# Substitutions in a minibinder for an archaeal SufBD protein

The target is the SUF system FeS cluster assembly SufBD core domain-containing protein from Archaea.

Target sequence: MVIIMSGDVQQYSVISVPNRSDHLWRYTSWQSVHPTGDLLEVPIIPVAEIRLLNLDGTLPPSEVTFRPALPQDLEDLSSNALSTSEISSVFLREVAAGRAHLLDIPSGWVGGQPLMIEVNALGATSIQHLLINVGKEAQFELTTAIRGKADWFGFLREISVGKGAIFRDLIYNRLSSTSTFVRNEGVEISRDALFNGATLSLGGGRLKTDLRHELLGSGAELSLHVGVHGNGQRRDDHHFVINHPVGQNQSKLVMHSACDGRSKNVGTGRLIIAEGAQSCDAGQVFKNLLLSDKAEADSIPELEVFADDVSAAHGAASAPLDPEQLFYLESRGLGPQMAKDLLTEGFLMDAFTGFKSESLVNYLRTRLLVHLDCDLLE

Starting binder sequence: MFVTVDFKSDAEVNIVVVDDNGGKAPYFIATNSPNSTIRIEAGDVVIDVYYKDGKIRVEIIPREELR

Co-folded model of the target and the binder:
């Protein structure tokens, strides 16, 4: 008899439904993002369509492994950054039911152009589970483009960045505006490794994310860059955890949210610097652009510092569009909507200044301009 | 008991949270939109920063007095 030894992951059936006293669920109820609303149910949900390409649409390099995960891959690559008892994390694992895909990057591999994972969330509900293993000293760039019209999409990623590796990663969300999107992710970053992560979130109607990161060695670097555009009745609740269990490393989170219509965004960042984790440099910046008097944007920067020699700082700023900037653009011949879209584009693109992939920045800028329907900039 | 402080609307509000071990967490906040709250959870207190009536308002609320 073989017993699965991948840690102490709880069963969904034994986890109590969280309430607002739970930090993760203070702004979103689990019921509101459950795929059926029957909280006892773990429904059977089909996996999304997934494929790997180069960014230019050509076939990917043969050195990269992209295949359905085997039971051993799930056991070996299970992330310690994800909670074993948090209801959404456990739910996504049970819905995925071991039907993961593995992206395996060999040690020392230096990629050319960025890779692209295309995810198509088909049907009424869809699930995708990705295991990403980056070999030591590997260097590459990836975008994952998420599309589809599913009413509910669950996305679970478990990422291991090997010693000295450089991984630049973009998530581009263009799901239907009616989709509920639940995204959980655990990222483990080894010594001297860099994870340069970005999210451009343009799709969906109700979004709940919990993204957890562990800087496991000295010289590890993490930088996260998030741009969110909300319109209509969209609801966003984005939760980030950045944990420094050891010292002599650095992290940065930059989140810009532009909220229009009656949309509401909540961004929460938890920075945890453990006792004994000396000489860490960490920070969070949340910026909110309120495009409508009926939109809302809240930021919850949290800092749990238990070490002495730490440089940590948090910034937050919220403002409407600057009337002087609008007047200037309109005086140069732009219509009011075009001026608004140009300022919105600039505000969101500023979040990606520290995302150090020229190719992926150009890619995401093009996608943002299309989303805003900026005719002048075509 | 909680504390309320108002600042000029064009201020950058600087808040330093100091823990029992002398660790420091500086926060730099600016806001001129009434539809946005920045909430700092600082152990036994919560600090809300928002724009109201032409001013930046800072409220320090003991956690046990939250709903």

Every structure and binding outcome here comes from computation, not measurement.

## The binder's third strand and the loop after it

Trial 1. What does isoleucine in place of Asn35 do in a loop of the binder?

Prediction: The variant scores far below the starting design, which remains the incumbent, or best design so far. Asn35 rests against target Leu290 and Glu296, hydrogen-bonds to the backbone of Asp293 and Ala295, and pairs its own backbone with Ala297. With isoleucine, the binder cannot be placed reliably, plausibly because a hydrocarbon side chain cannot replace the amide's hydrogen bonds.

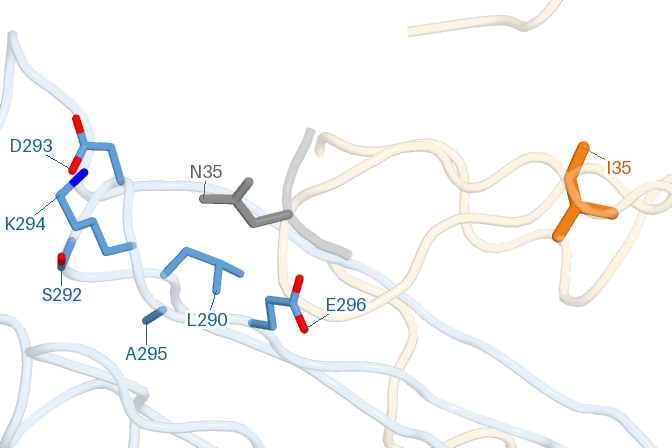
Isoleucine (orange) in place of Asn35 (gray), overlaid on the incumbent's pose, with target residues including Leu290, Asp293, Ala295 and Glu296 in blue. Each close-up shows one of several predicted models, with close polar atoms joined by dashes; the text follows the consensus of the predictions, so the two can differ.

Trial 2. How does arginine in place of Tyr27 fare on the binder's third strand?

Prediction: Predicted affinity decreases sharply. Tyr27 lies against target Pro301 and His314 and hydrogen-bonds to the backbone of Leu303. The arginine variant yields no trustworthy model of the complex, which suggests that a flexible, charged chain is a poor substitute for a ring here.

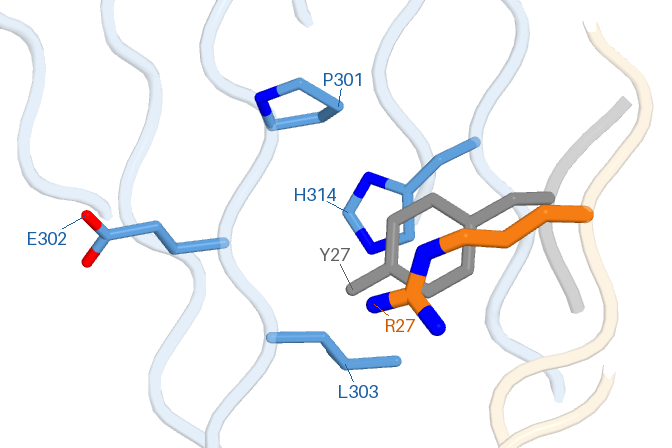
Arginine in place of Tyr27, overlaid on the incumbent's pose beside target Pro301, Glu302, Leu303 and His314.

Trial 3. What follows from glycine in place of Ala25, on the same strand?

Prediction: Predicted binding is reduced. The alanine sits against target Leu303, whereas glycine only grazes Leu303 and Ala312, and binder Pro26 loses its contact with target Ala312. Removing the methyl group probably costs nonpolar contact and may loosen the strand.

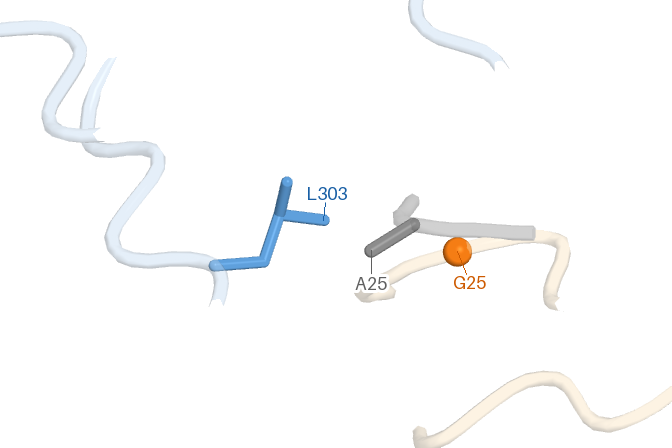
Glycine in place of Ala25, next to target Leu303.

Trial 4. How does the binder respond to glutamate in place of Tyr27?

Prediction: This substitution is predicted to be severely damaging. No dependable bound arrangement emerges to compare with the tyrosine's fit against target Pro301 and His314. Since either charge fares badly, the likelier problem is exchanging an aromatic ring for a charged group of any sign.

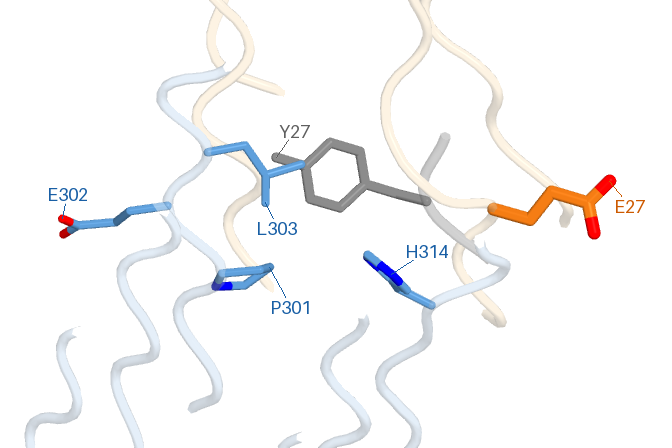
Glutamate in place of Tyr27, with target Pro301, Glu302, Leu303 and His314.

Trial 5. What is the effect of leucine in place of Ala30, farther along the third strand?

Prediction: The variant comes out behind in the prediction. Either residue forms backbone hydrogen bonds with target Ala316 and Ser318, so the contacts do not explain the loss. Leucine may simply be too bulky for the site.

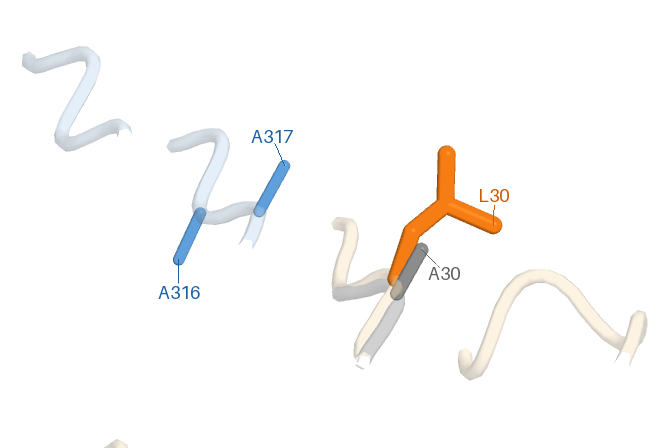
Leucine in place of Ala30, near target Ala316 and Ala317.

Trial 6. Where does a binder with leucine in place of Phe28 rank?

Prediction: It scores far below the incumbent. The backbone pairing with target His314 and Ala316 survives, leaving no lost contact to blame. The phenylalanine ring may help support the strand's shape, though that is only an inference.

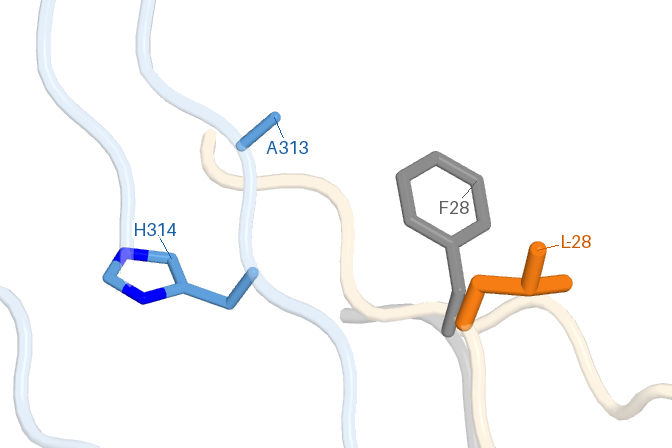
Leucine in place of Phe28, beside target Ala313 and His314.

Trial 7. What happens with alanine in place of Gly23, early in the third strand?

Prediction: Predicted binding is greatly improved, and this variant becomes the incumbent. Neither residue touches the target consistently in this comparison. Elsewhere, binder Pro26 loses contact with target Ala312 and binder Arg39 nears the similarly charged target Arg26, neither of which explains a gain. Alanine restricts the backbone more than glycine does and may steady the strand.

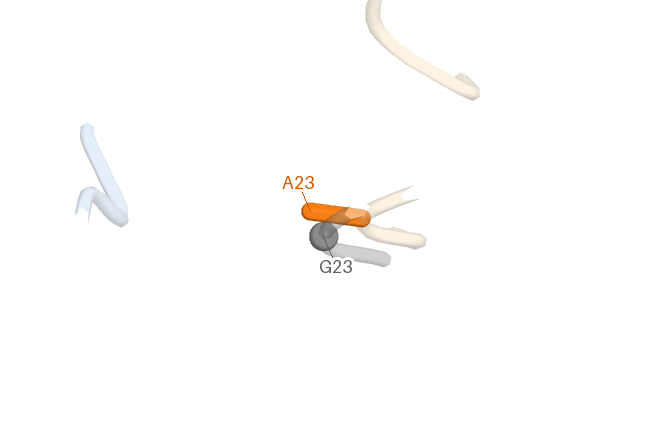
Alanine in place of Gly23, with no target residue near enough to show.

## The target stretch from Leu303 to Asp308

Trial 8. What does phenylalanine in place of Asp19 do on the binder's second strand?

Prediction: Predicted affinity increases, and Phe19 joins Ala23 in the incumbent. The aspartate only brushes target Val305, while the ring settles against both Leu303 and Val305, a nonpolar patch that likely suits it better than a charge.

Binder Asn21 also gains a hydrogen bond to the backbone of target Ala307 and contact with Asp308, and binder Glu41 pairs its backbone with target Leu303. Binder Ala25 and Asn35 lose contact with target Leu303 and Leu290, respectively, while binder Arg63 is no longer close to the positive charge of target Arg26.

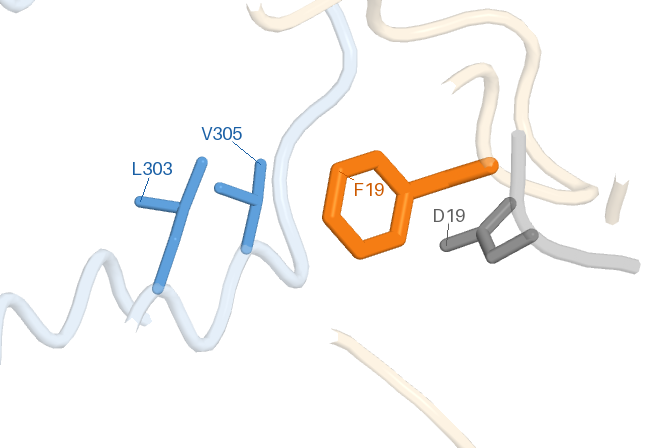
Phenylalanine in place of Asp19, with target Leu303 and Val305.

Trial 9. How do serine in place of Asn21 and threonine in place of Pro26 fare together?

Prediction: Predicted binding is essentially unchanged, and neither substitution is kept. In the binder's loop, serine reproduces the asparagine's contacts with target Ala307 and Asp308. On the third strand, threonine gives up proline's contact with target Ala313, keeps the backbone bond to His314 and adds one to Ala312, as its backbone NH allows.

Binder Lys24 also pairs with target Val310 and Ala312, and binder Ala23 takes over from Phe19 against target Val305. Longer backbone pairing does not guarantee a better prediction.

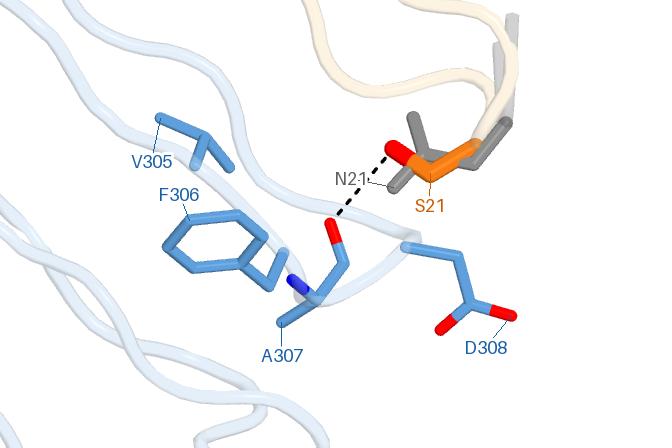
Serine in place of Asn21, near target Val305, Phe306, Ala307 and Asp308.

## The binder's fourth strand and the surrounding interface

Trial 10. What comes of glutamine in place of Ser36 together with phenylalanine in place of Leu66?

Prediction: The pair comes out far behind in the prediction. On the fourth strand, Ser36 hydrogen-bonds to target Ser318 and the backbone of Ala297; glutamine merely leans on them. Binder Ser33 also loses contact with target Leu290. In a binder loop, Leu66 skims target Arg26, while Phe66 has no lasting target contact. The lost hydrogen bonds are the likelier cause, but this trial cannot separate the substitutions.

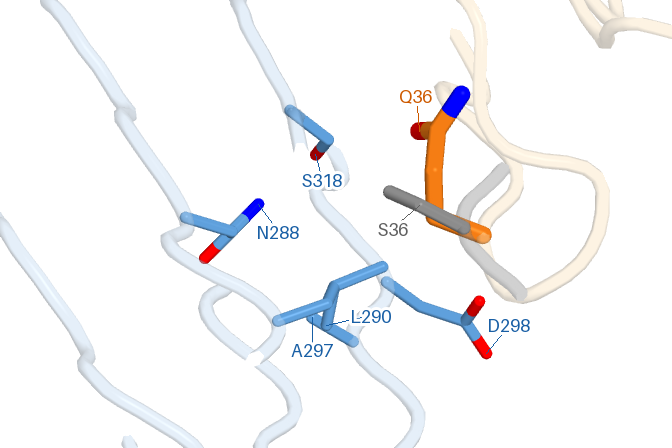
Glutamine in place of Ser36, among target Asn288, Leu290, Ala297, Asp298 and Ser318.

Trial 11. How does the fourth strand take tyrosine in place of Ile40 and valine in place of Ala42?

Prediction: Predicted affinity decreases. Tyrosine makes fuller contact with target Pro301 than isoleucine does, while valine, like alanine, hardly reaches target Leu303. Binder Ser33 gains contact with target Ala319, and binder Asn35 trades target Glu296 for Leu290 and a hydrogen bond to the Ser292 backbone. Binder Asn21 loses its bond to target Ala307. The added bulk may shift the binder's seating, though neither substitution can be singled out.

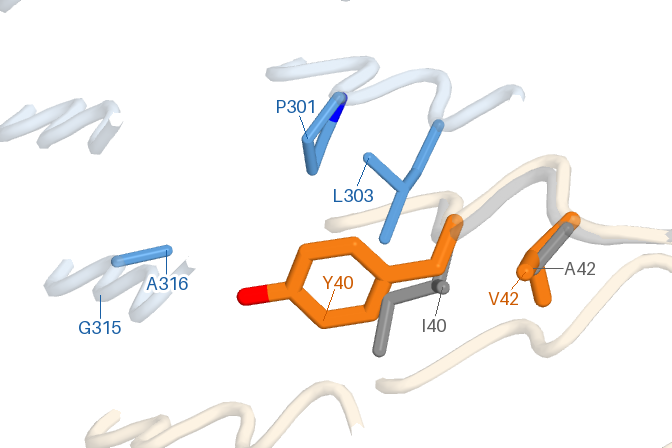
Tyrosine in place of Ile40 and valine in place of Ala42, with target Pro301, Leu303, Gly315 and Ala316.

Trial 12. Where does a binder with phenylalanine in place of Tyr27 and alanine in place of Leu66 rank?

Prediction: It scores above the incumbent, and both substitutions are carried forward. By this stage Tyr27 still meets target Pro301 and His314 but no longer hydrogen-bonds to Leu303. Phenylalanine keeps the ring contacts and also rests on Leu303, while Ala66 loses the leucine's faint touch on target Arg26. Shedding an unused hydroxyl beside nonpolar residues could explain the gain, although neither change is tested alone.

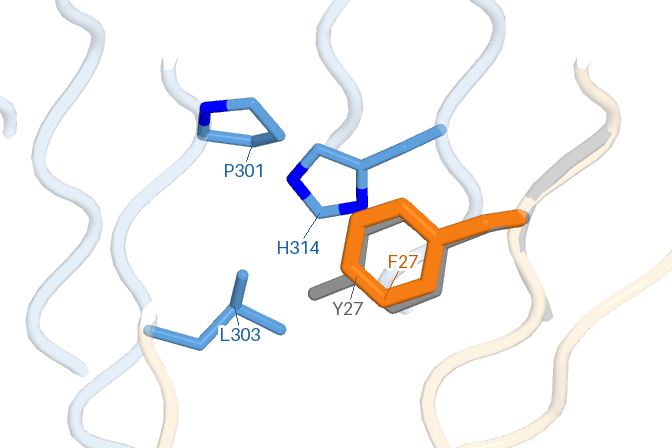
Phenylalanine in place of Tyr27, beside target Pro301, Leu303 and His314.

Trial 13. What do methionine in place of Phe19 and lysine in place of Thr37 do to the binder?

Prediction: The pair is predicted to be tolerated, ranking about level with the incumbent, which stays. Methionine covers target Leu303 and Val305 as phenylalanine does, and binder Ala42 gains contact with target Leu303. Lysine retains the threonine's hydrogen bonds to target Asp298 and Ser299, presumably because they use the binder's backbone.

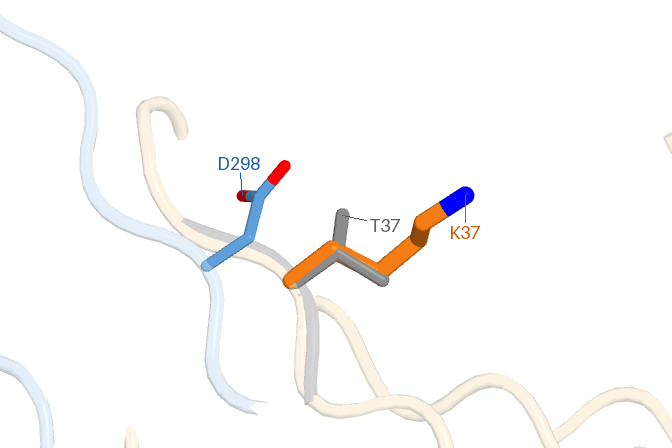
Lysine in place of Thr37, next to target Asp298.

Trial 14. What is the effect of alanine in place of Ser36 on the binder's fourth strand?

Prediction: Predicted binding is greatly reduced. Alanine lacks the hydroxyl that links serine to target Ala297 and Ser318, and the modelled placement of the binder becomes uncertain. This isolated change supports the inference from trial 10 that the small hydrogen-bonding side chain matters.

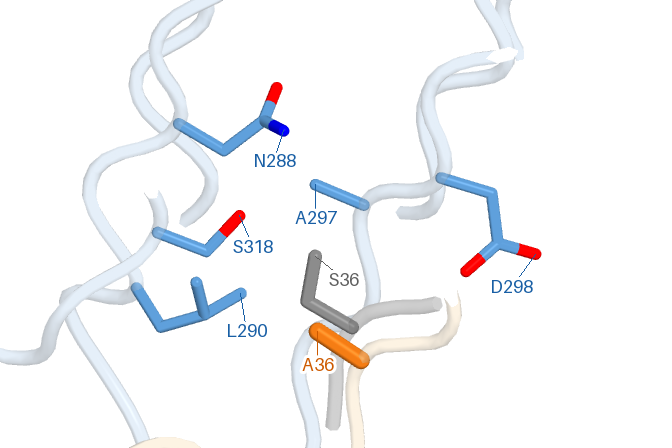
Alanine in place of Ser36, overlaid on the incumbent's pose among target Asn288, Leu290, Ala297, Asp298 and Ser318.

Trial 15. How does the binder fare with threonine in place of Ala30 and phenylalanine in place of Glu41?

Prediction: Predicted affinity holds about steady, and the incumbent is retained. Threonine preserves the backbone bonds to target Ala316 and Ser318. Like glutamate, Phe41 lies against target His23, Ile300 and Glu302 and pairs with the backbone of Pro301 and Leu303. It forfeits a hydrogen bond to target His23 and a salt bridge to Arg26, but removes a negative charge near Glu302. Binder Ile29 and Ile40 gain contact with target Ala316 and Pro301, respectively, so gains and losses may cancel.

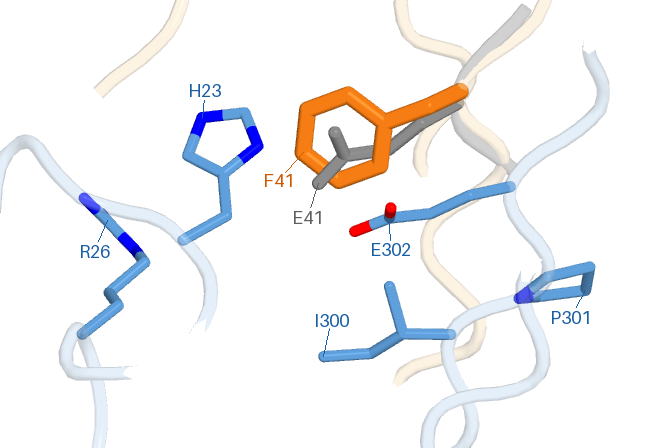
Phenylalanine in place of Glu41, with target His23, Arg26, Ile300, Pro301 and Glu302.

## The interface as a whole

The best design is that of trial 12, which carries Phe19, Ala23, Phe27 and Ala66. It comes out far ahead of the start in the prediction, with a confidently modelled interface.

Final binder sequence: MFVTVDFKSDAEVNIVVVFDNGAKAPFFIATNSPNSTIRIEAGDVVIDVYYKDGKIRVEIIPREEAR

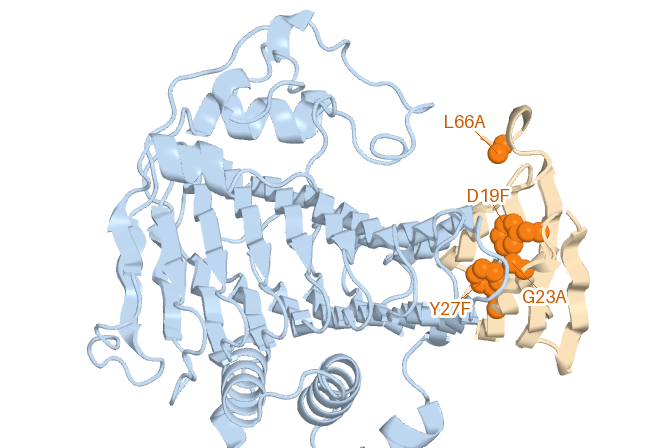
The final complex, with the target pale blue, the binder pale orange and side chains that differ from the start as orange spheres.

The predictions favor a binder that pairs backbones with the target: its third strand along target His314 to Ser318, and its fourth along Ser299 to Leu303. Between those strands, they favor the amide of binder Asn35 and the small hydroxyl of Ser36 for hydrogen bonding.

The target surface around Pro301, Leu303 and Val305 appears to want nonpolar partners: an aromatic ring at binder position 27, phenylalanine in the best design, and phenylalanine or methionine at 19. Elsewhere on the binder, the predictions favor phenylalanine at 28, alanine at 23 and 25, and a small residue at 30, while positions 21, 26, 37 and 41 allow some latitude in the pairs tried.

They disfavor charge at binder position 27, aspartate at 19, glycine at 23 or 25, leucine at 28 or 30, enlarging 40 and 42 together, and giving up the side-chain hydrogen bonds at 35 or 36.